# Designing a minibinder against a polyhydroxyalkanoic acid system protein

A methionine, one of an adjacent pair on a helix, sits amid the prolines, leucines and other largely nonpolar residues of this site. The target is a polyhydroxyalkanoic acid system protein from unclassified Acidobacteriota, possibly a single domain of it, and the binder has 67 residues. All structures and outcomes here are computed predictions, untested by experiment.

Target sequence: MSDLVFEIPTARPLPELRAALEEAMARHLPGGLFVRRWQEDVLHLSGPGAVGTVHLADGKLIGRAELSLPASMMRGLIEEKVAAALRQAAG

Starting binder: MDLTLAEKYEQYRFAKRMKKIAEEEGDASDELRRQAREAYEVMKRRLKRALRKNGESEKDFPEYFAD

The predicted pose of the binder on its target:
Amino acid sequence: MSDLVFEIPTARPLPELRAALEEAMARHLPGGLFVRRWQEDVLHLSGPGAVGTVHLADGKLIGRAELSLPASMMRGLIEEKVAAALRQAAG
Amino acid sequence: MDLTLAEKYEQYRFAKRMKKIAEEEGDASDELRRQAREAYEVMKRRLKRALRKNGESEKDFPEYFAD
């Protein structure tokens, strides 16, 4: 079961979203906080105590994350920053 | 699984950076700042404890604890 779930509407097609997600993630979650890797049109995010994915489905950016220590102690901050990045990318 | 010293350092660095982000963002709520500071202090204490078990101290690793 995911600790965090995001659904952000977007009209952008996937090629635009790939670039926009990279820019937004670098802005809101800077300095290598999370390693980003694309695999089959899914963005995978990983960091100490955090793993997650972002993908496009049904006109929405869908984000999911599982948290453990230390990230779980900062769930609210992580949720706010990821949501801000997804909203920025979505346009 | 048991965390290595390097893994405890990485977790401390992550918490430290999240704390700085919460402090530098003007609109982060007081509750989120408090949570980030608490996480930072917990990870810092854990790292310090691990160093002491190895016969070391934070003075031997100033780069780990510089702000």

Initially, binder helix 1 lays Phe14 and Met18 against a patch around target Leu33 and Met74, while helix 2 covers target Pro70 and Met73. Binder Glu25 forms a salt bridge with target Lys81. Every substitution is made in the template, the best binder so far.

## Trial 1

Problem: What do p.Gln35Glu and p.Ala39Leu do in helix 2?

Solution: The pair underperforms in silico and is dropped. In the template, binder Gln35 grazes target Met73, Met74 and Gly76, and binder Ala39 rests on both methionines. The variant has no reliable pose, so crowding by leucine and a poorly placed charge are only possible explanations.

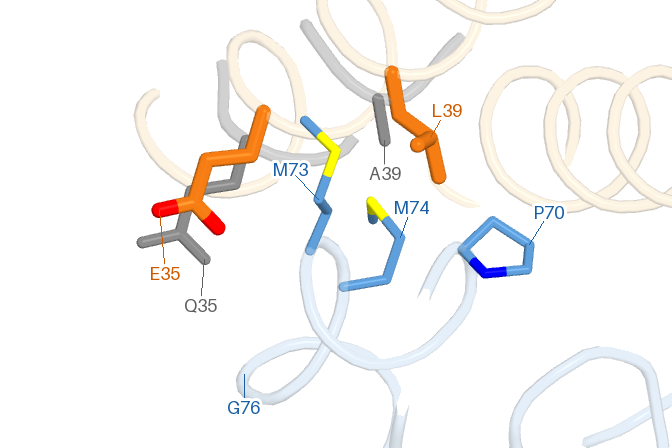
p.Ala39Leu and p.Gln35Glu near target Pro70, Met73, Met74 and Gly76, with old side chains gray, new ones orange and target residues blue. These views use one predicted model apiece and draw its polar contacts as dashes; the text follows the consensus of the predictions, so the two can differ.

## Trial 2

Problem: How does helix 2 fare with p.Gln35Trp and p.Met43Tyr?

Solution: The variant is far inferior by the score. Aromatic rings replace two flexible binder side chains, Gln35 beside the target's methionines and Met43 on target Pro70. The binder can no longer be placed with confidence, perhaps because one or both rings lack room.

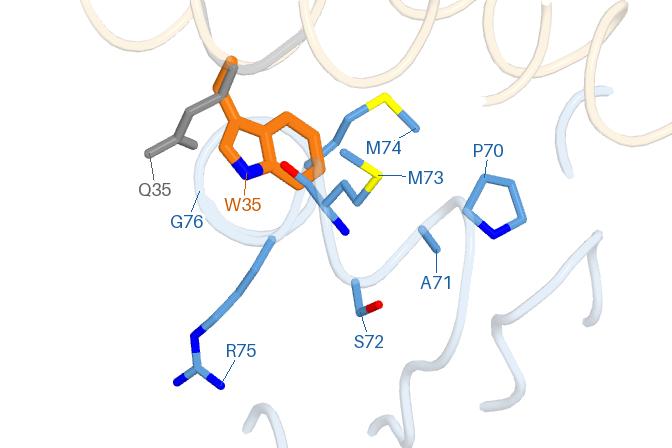
p.Gln35Trp, with the variant laid onto the earlier pose, beside target Pro70 through Gly76.

## Trial 3

Problem: What follows from p.Ala28Val, in the loop between helices 1 and 2?

Solution: This substitution is expected to help, and the variant becomes the template. Binder Ala28 has no stable contact, whereas valine reaches target Leu77. Binder Ala22 and Leu32 lose their contacts with that leucine, so the branched, nonpolar valine may simply cover it better.

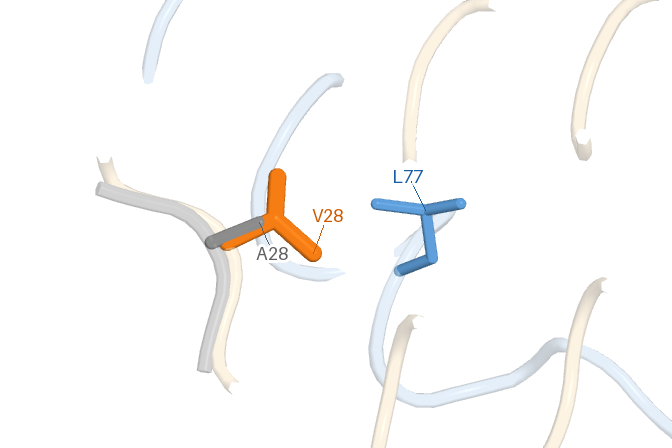
p.Ala28Val beside target Leu77.

## Trial 4

Problem: How does p.Met18Leu in helix 1 compare with the template?

Solution: It underperforms in silico. Binder Met18 lies against target Leu33, Met74 and Leu77; leucine keeps these partners and adds Ile78. The contacts do not explain the loss, though an unbranched, flexible chain may fit this patch more comfortably.

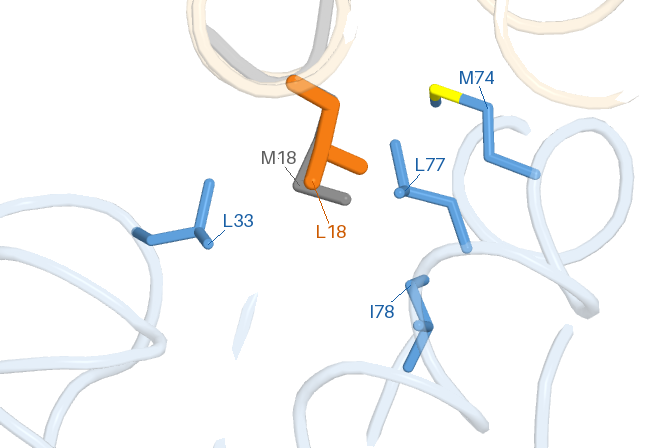
p.Met18Leu among target Leu33, Met74, Leu77 and Ile78.

## Trial 5

Problem: What happens with p.Met18Phe in helix 1 and p.Leu32Asp in helix 2?

Solution: Together they are expected to hurt considerably. Binder Phe18 keeps the methionine's partners and adds target Phe34 and Ile78. Binder Asp32 gives up the leucine's contact with target Gly76 and brings a negative charge near target Glu80. Repulsion, an oversized ring or both could be responsible.

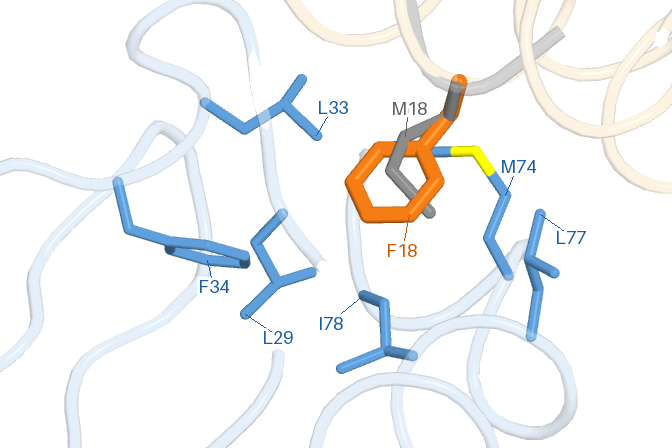
p.Met18Phe among target Leu29, Leu33, Phe34, Met74, Leu77 and Ile78.

## Trial 6

Problem: What is the effect of p.Phe14Thr with p.Arg17Asn in helix 1?

Solution: The variant underperforms badly in silico. In the template, binder Phe14 nestles among target Leu33, Phe34, Pro48, Pro70, Ala71, Met74 and Ile78. Binder Arg17 leans on target Leu33 and hydrogen-bonds to the backbone of target Gly31. With both shortened, no dependable pose emerges, plausibly because threonine cannot fill the ring's pocket.

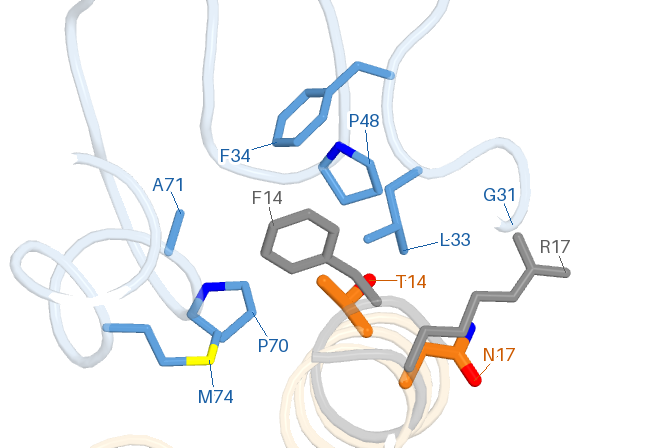
p.Phe14Thr and p.Arg17Asn near target Gly31, Leu33, Phe34, Pro48, Pro70, Ala71 and Met74.

## Trial 7

Problem: How do p.Ala39Leu and p.Val42Ile change the design in helix 2?

Solution: By the score, the result is much inferior. Binder Leu39 keeps the target's methionines and adds Pro70, but Ile42 only brushes target Met73, which valine packs against. Binder Leu32 regains target Leu77, while binder Phe14 loses target Met74 and binder Met43 loses target Pro70. The added bulk may wedge the surfaces apart.

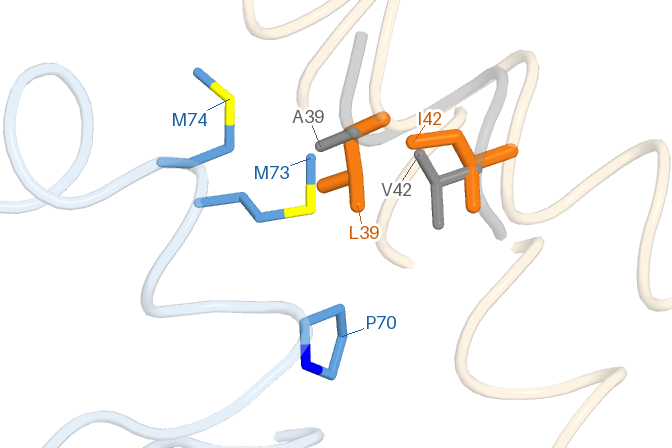
p.Ala39Leu and p.Val42Ile against target Pro70, Met73 and Met74.

## Trial 8

Problem: What comes of p.Phe14Tyr in helix 1 with p.Ala39Ile in helix 2?

Solution: A large predicted loss: the pair is expected to hurt. The binder adopts a different pose. Its Tyr14 leaves most of the phenylalanine's pocket and meets target Pro30, Leu33 and Leu77, while its Ile39 moves from the methionines to target Gly32, Leu33 and Pro48. The original arrangement may not accommodate the hydroxyl, the branched chain or both.

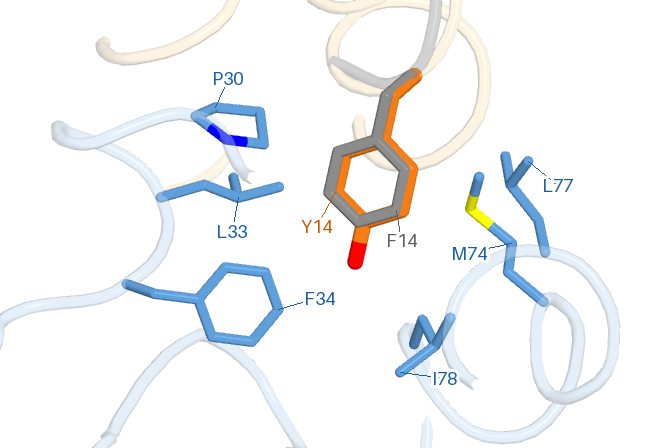
p.Phe14Tyr, with the old binder laid onto the new pose, near target Pro30, Leu33, Phe34, Met74, Leu77 and Ile78.

## Trial 9

Problem: Where do p.Phe14Met in helix 1 and p.Ala36Thr in helix 2 leave the design?

Solution: It underperforms the template by a wide margin in silico, and its pose is uncertain. Methionine is nonpolar but lacks the flat ring that binder Phe14 sets in the pocket. Threonine adds bulk and polarity where binder Ala36 touches target Met74. Either could disturb the fit.

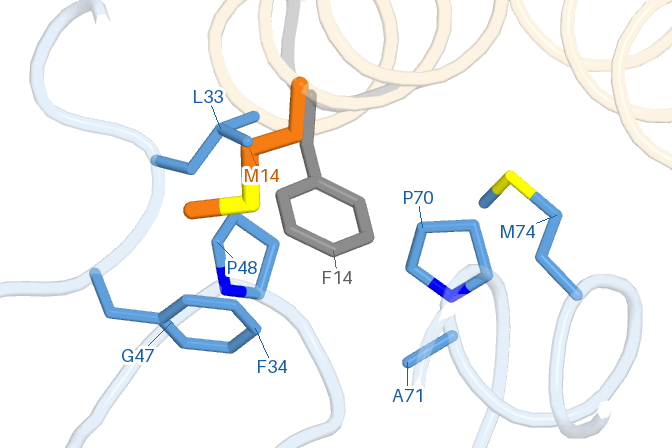
p.Phe14Met, with the variant laid onto the earlier pose, near target Leu33, Phe34, Pro48, Pro70, Ala71 and Met74.

## Trial 10

Problem: What do p.Ala6Arg in helix 1 and p.Leu32Lys in helix 2 bring?

Solution: The pair outperforms in silico, and both enter the template. Binder position 6 makes no lasting target contact before or after. Binder Lys32 retains the leucine's contact with target Gly76 and adds a salt bridge to target Glu80. Charge pairing is the likelier cause, consistent with the loss in the Asp32 variant, although neither substitution is tested alone.

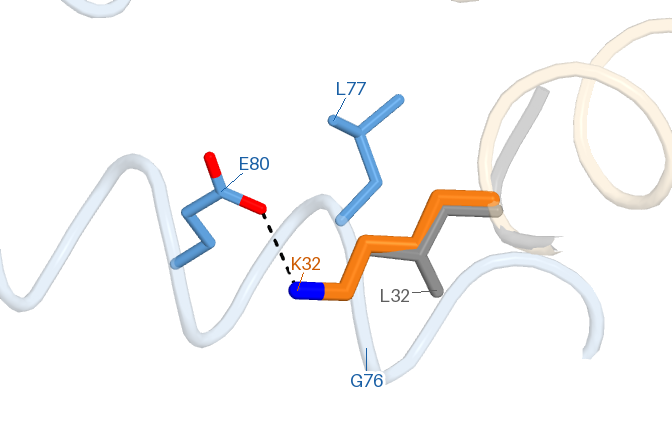
p.Leu32Lys beside target Gly76, Leu77 and Glu80.

## Trial 11

Problem: Does p.Tyr12Phe in helix 1 matter?

Solution: The variant is level by the score, so the template stays. Neither ring at binder position 12 engages the target steadily, which probably explains why removing the hydroxyl changes little.

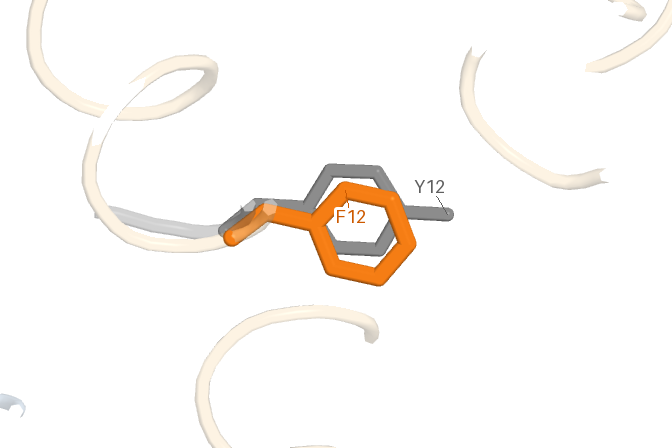
p.Tyr12Phe, with no target residue near enough to be drawn.

## Trial 12

Problem: How does the design respond to p.Ala15Tyr in helix 1 and p.Glu38Ile in helix 2?

Solution: These substitutions are expected to hurt greatly. In the template, binder Ala15 just reaches target Pro70 and Met74, and binder Glu38 lies against target Met73. The variant yields no trustworthy pose. Tyrosine may overfill the alanine's space, but isoleucine could also contribute.

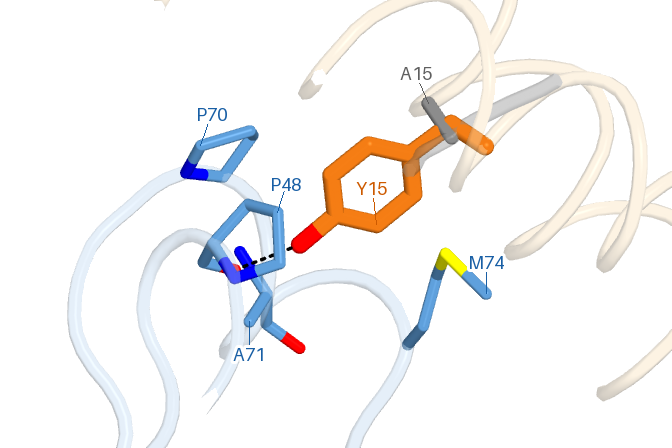
p.Ala15Tyr near target Pro48, Pro70, Ala71 and Met74.

## Trial 13

Problem: What results from p.Arg17Glu in helix 1 with p.Ala39Asp and p.Arg46Ser in helix 2?

Solution: The trio is markedly inferior by the score, with no convincing pose. It replaces binder Arg17 on target Leu33, binder Ala39 on the target's methionines and binder Arg46, which skims target Leu69. Burying aspartate against nonpolar methionines is a plausible penalty, though the effects cannot be separated.

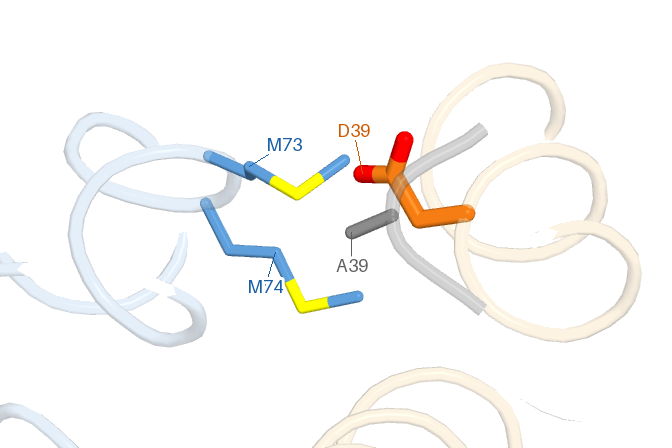
p.Ala39Asp beside target Met73 and Met74.

## Trial 14

Problem: What about p.Thr4Glu, p.Gln35Ala and p.Pro62Ala, in helices 1, 2 and 3 respectively?

Solution: This combination is superior by the score and becomes the template. Binder positions 4 and 62 have no persistent target contacts in either form, and Ala35 grazes target Met73 and Met74 much as glutamine does. The contacts leave the gain unexplained; alanine's preference for helices might steady the binder itself.

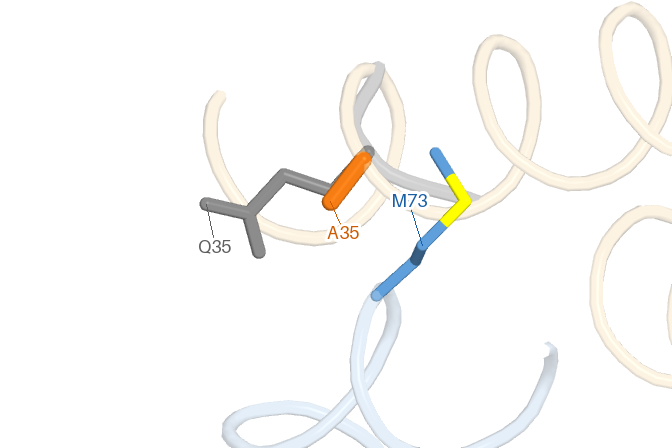
p.Gln35Ala beside target Met73.

## Trial 15

Problem: How does p.Met18Leu in helix 1 fare alongside p.Met43Phe in helix 2?

Solution: The pair underperforms in silico. Binder Leu18 again adds target Ile78 to the methionine's partners. Binder Phe43 keeps target Pro70 and gains Leu69, but binder Val42 loses target Met73. Since Leu18 is unfavorable alone in trial 4, the ring's own effect is unclear.

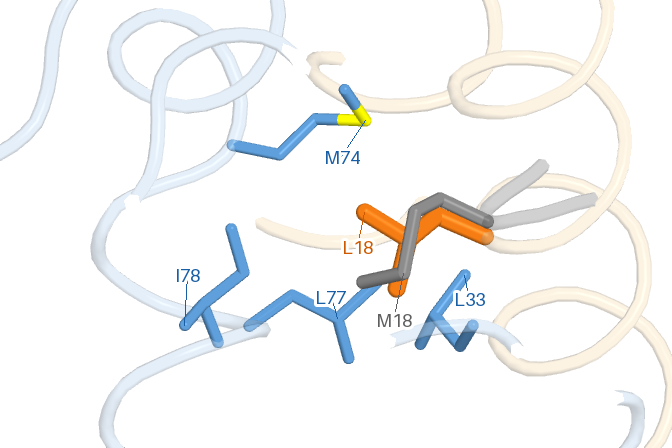
p.Met18Leu among target Leu33, Met74, Leu77 and Ile78.

## Trial 16

Problem: What does p.Arg17Thr do in helix 1?

Solution: It performs about equally in silico and is not adopted. Threonine touches target Leu33 just as binder Arg17 does. The long, charged chain therefore seems dispensable, hinting that the losses in trials 6 and 13 owe more to their other substitutions.

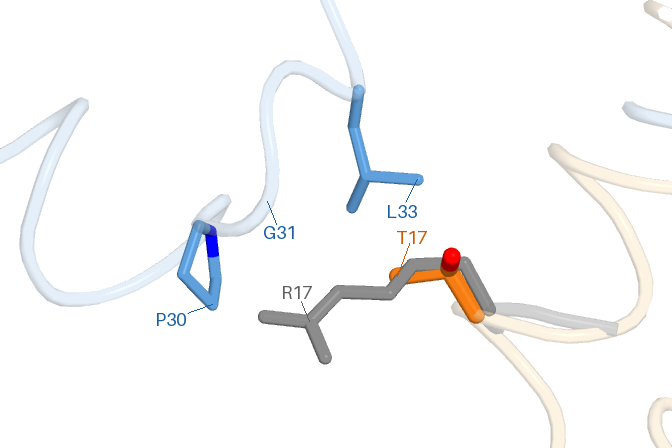
p.Arg17Thr near target Pro30, Gly31 and Leu33.

## The final design

The best design is the template from trial 14, carrying p.Thr4Glu, p.Ala6Arg, p.Ala28Val, p.Leu32Lys, p.Gln35Ala and p.Pro62Ala. It far outperforms the starting binder in silico, and its interface is predicted with confidence.

Final binder: MDLELREKYEQYRFAKRMKKIAEEEGDVSDEKRRAAREAYEVMKRRLKRALRKNGESEKDFAEYFAD

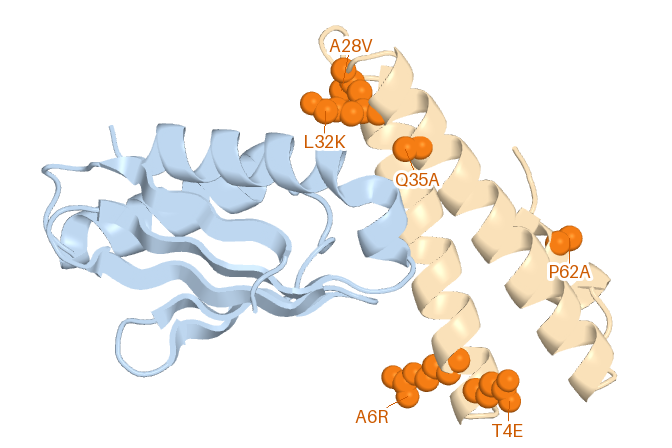
The whole final complex, with the target pale blue, the binder pale orange and side chains that differ from the start as orange spheres.

## What this target wants

The predictions favor a nonpolar core, with binder Phe14 in the pocket lined by target Leu33, Phe34, Pro48, Pro70 and Met74, and flexible binder Met18 beside it. Binder Ala36, Ala39, Val42 and Met43 cover target Pro70, Met73 and Met74. At the rim, they favor binder Val28 on target Leu77 and a positive binder residue 32 facing target Glu80. Binder Glu25 keeps its salt bridge to target Lys81 but is never varied.

The predictions disfavor leucine at binder position 18. They also argue against replacing binder Phe14, enlarging Ala15, Ala36 or Ala39, putting rings at 35 and 43, or adding negative charge at 32, although these changes are tested only in combinations. Binder positions 12 and 17 appear more tolerant. Throughout, a close fit seems to count for more than extra contacts.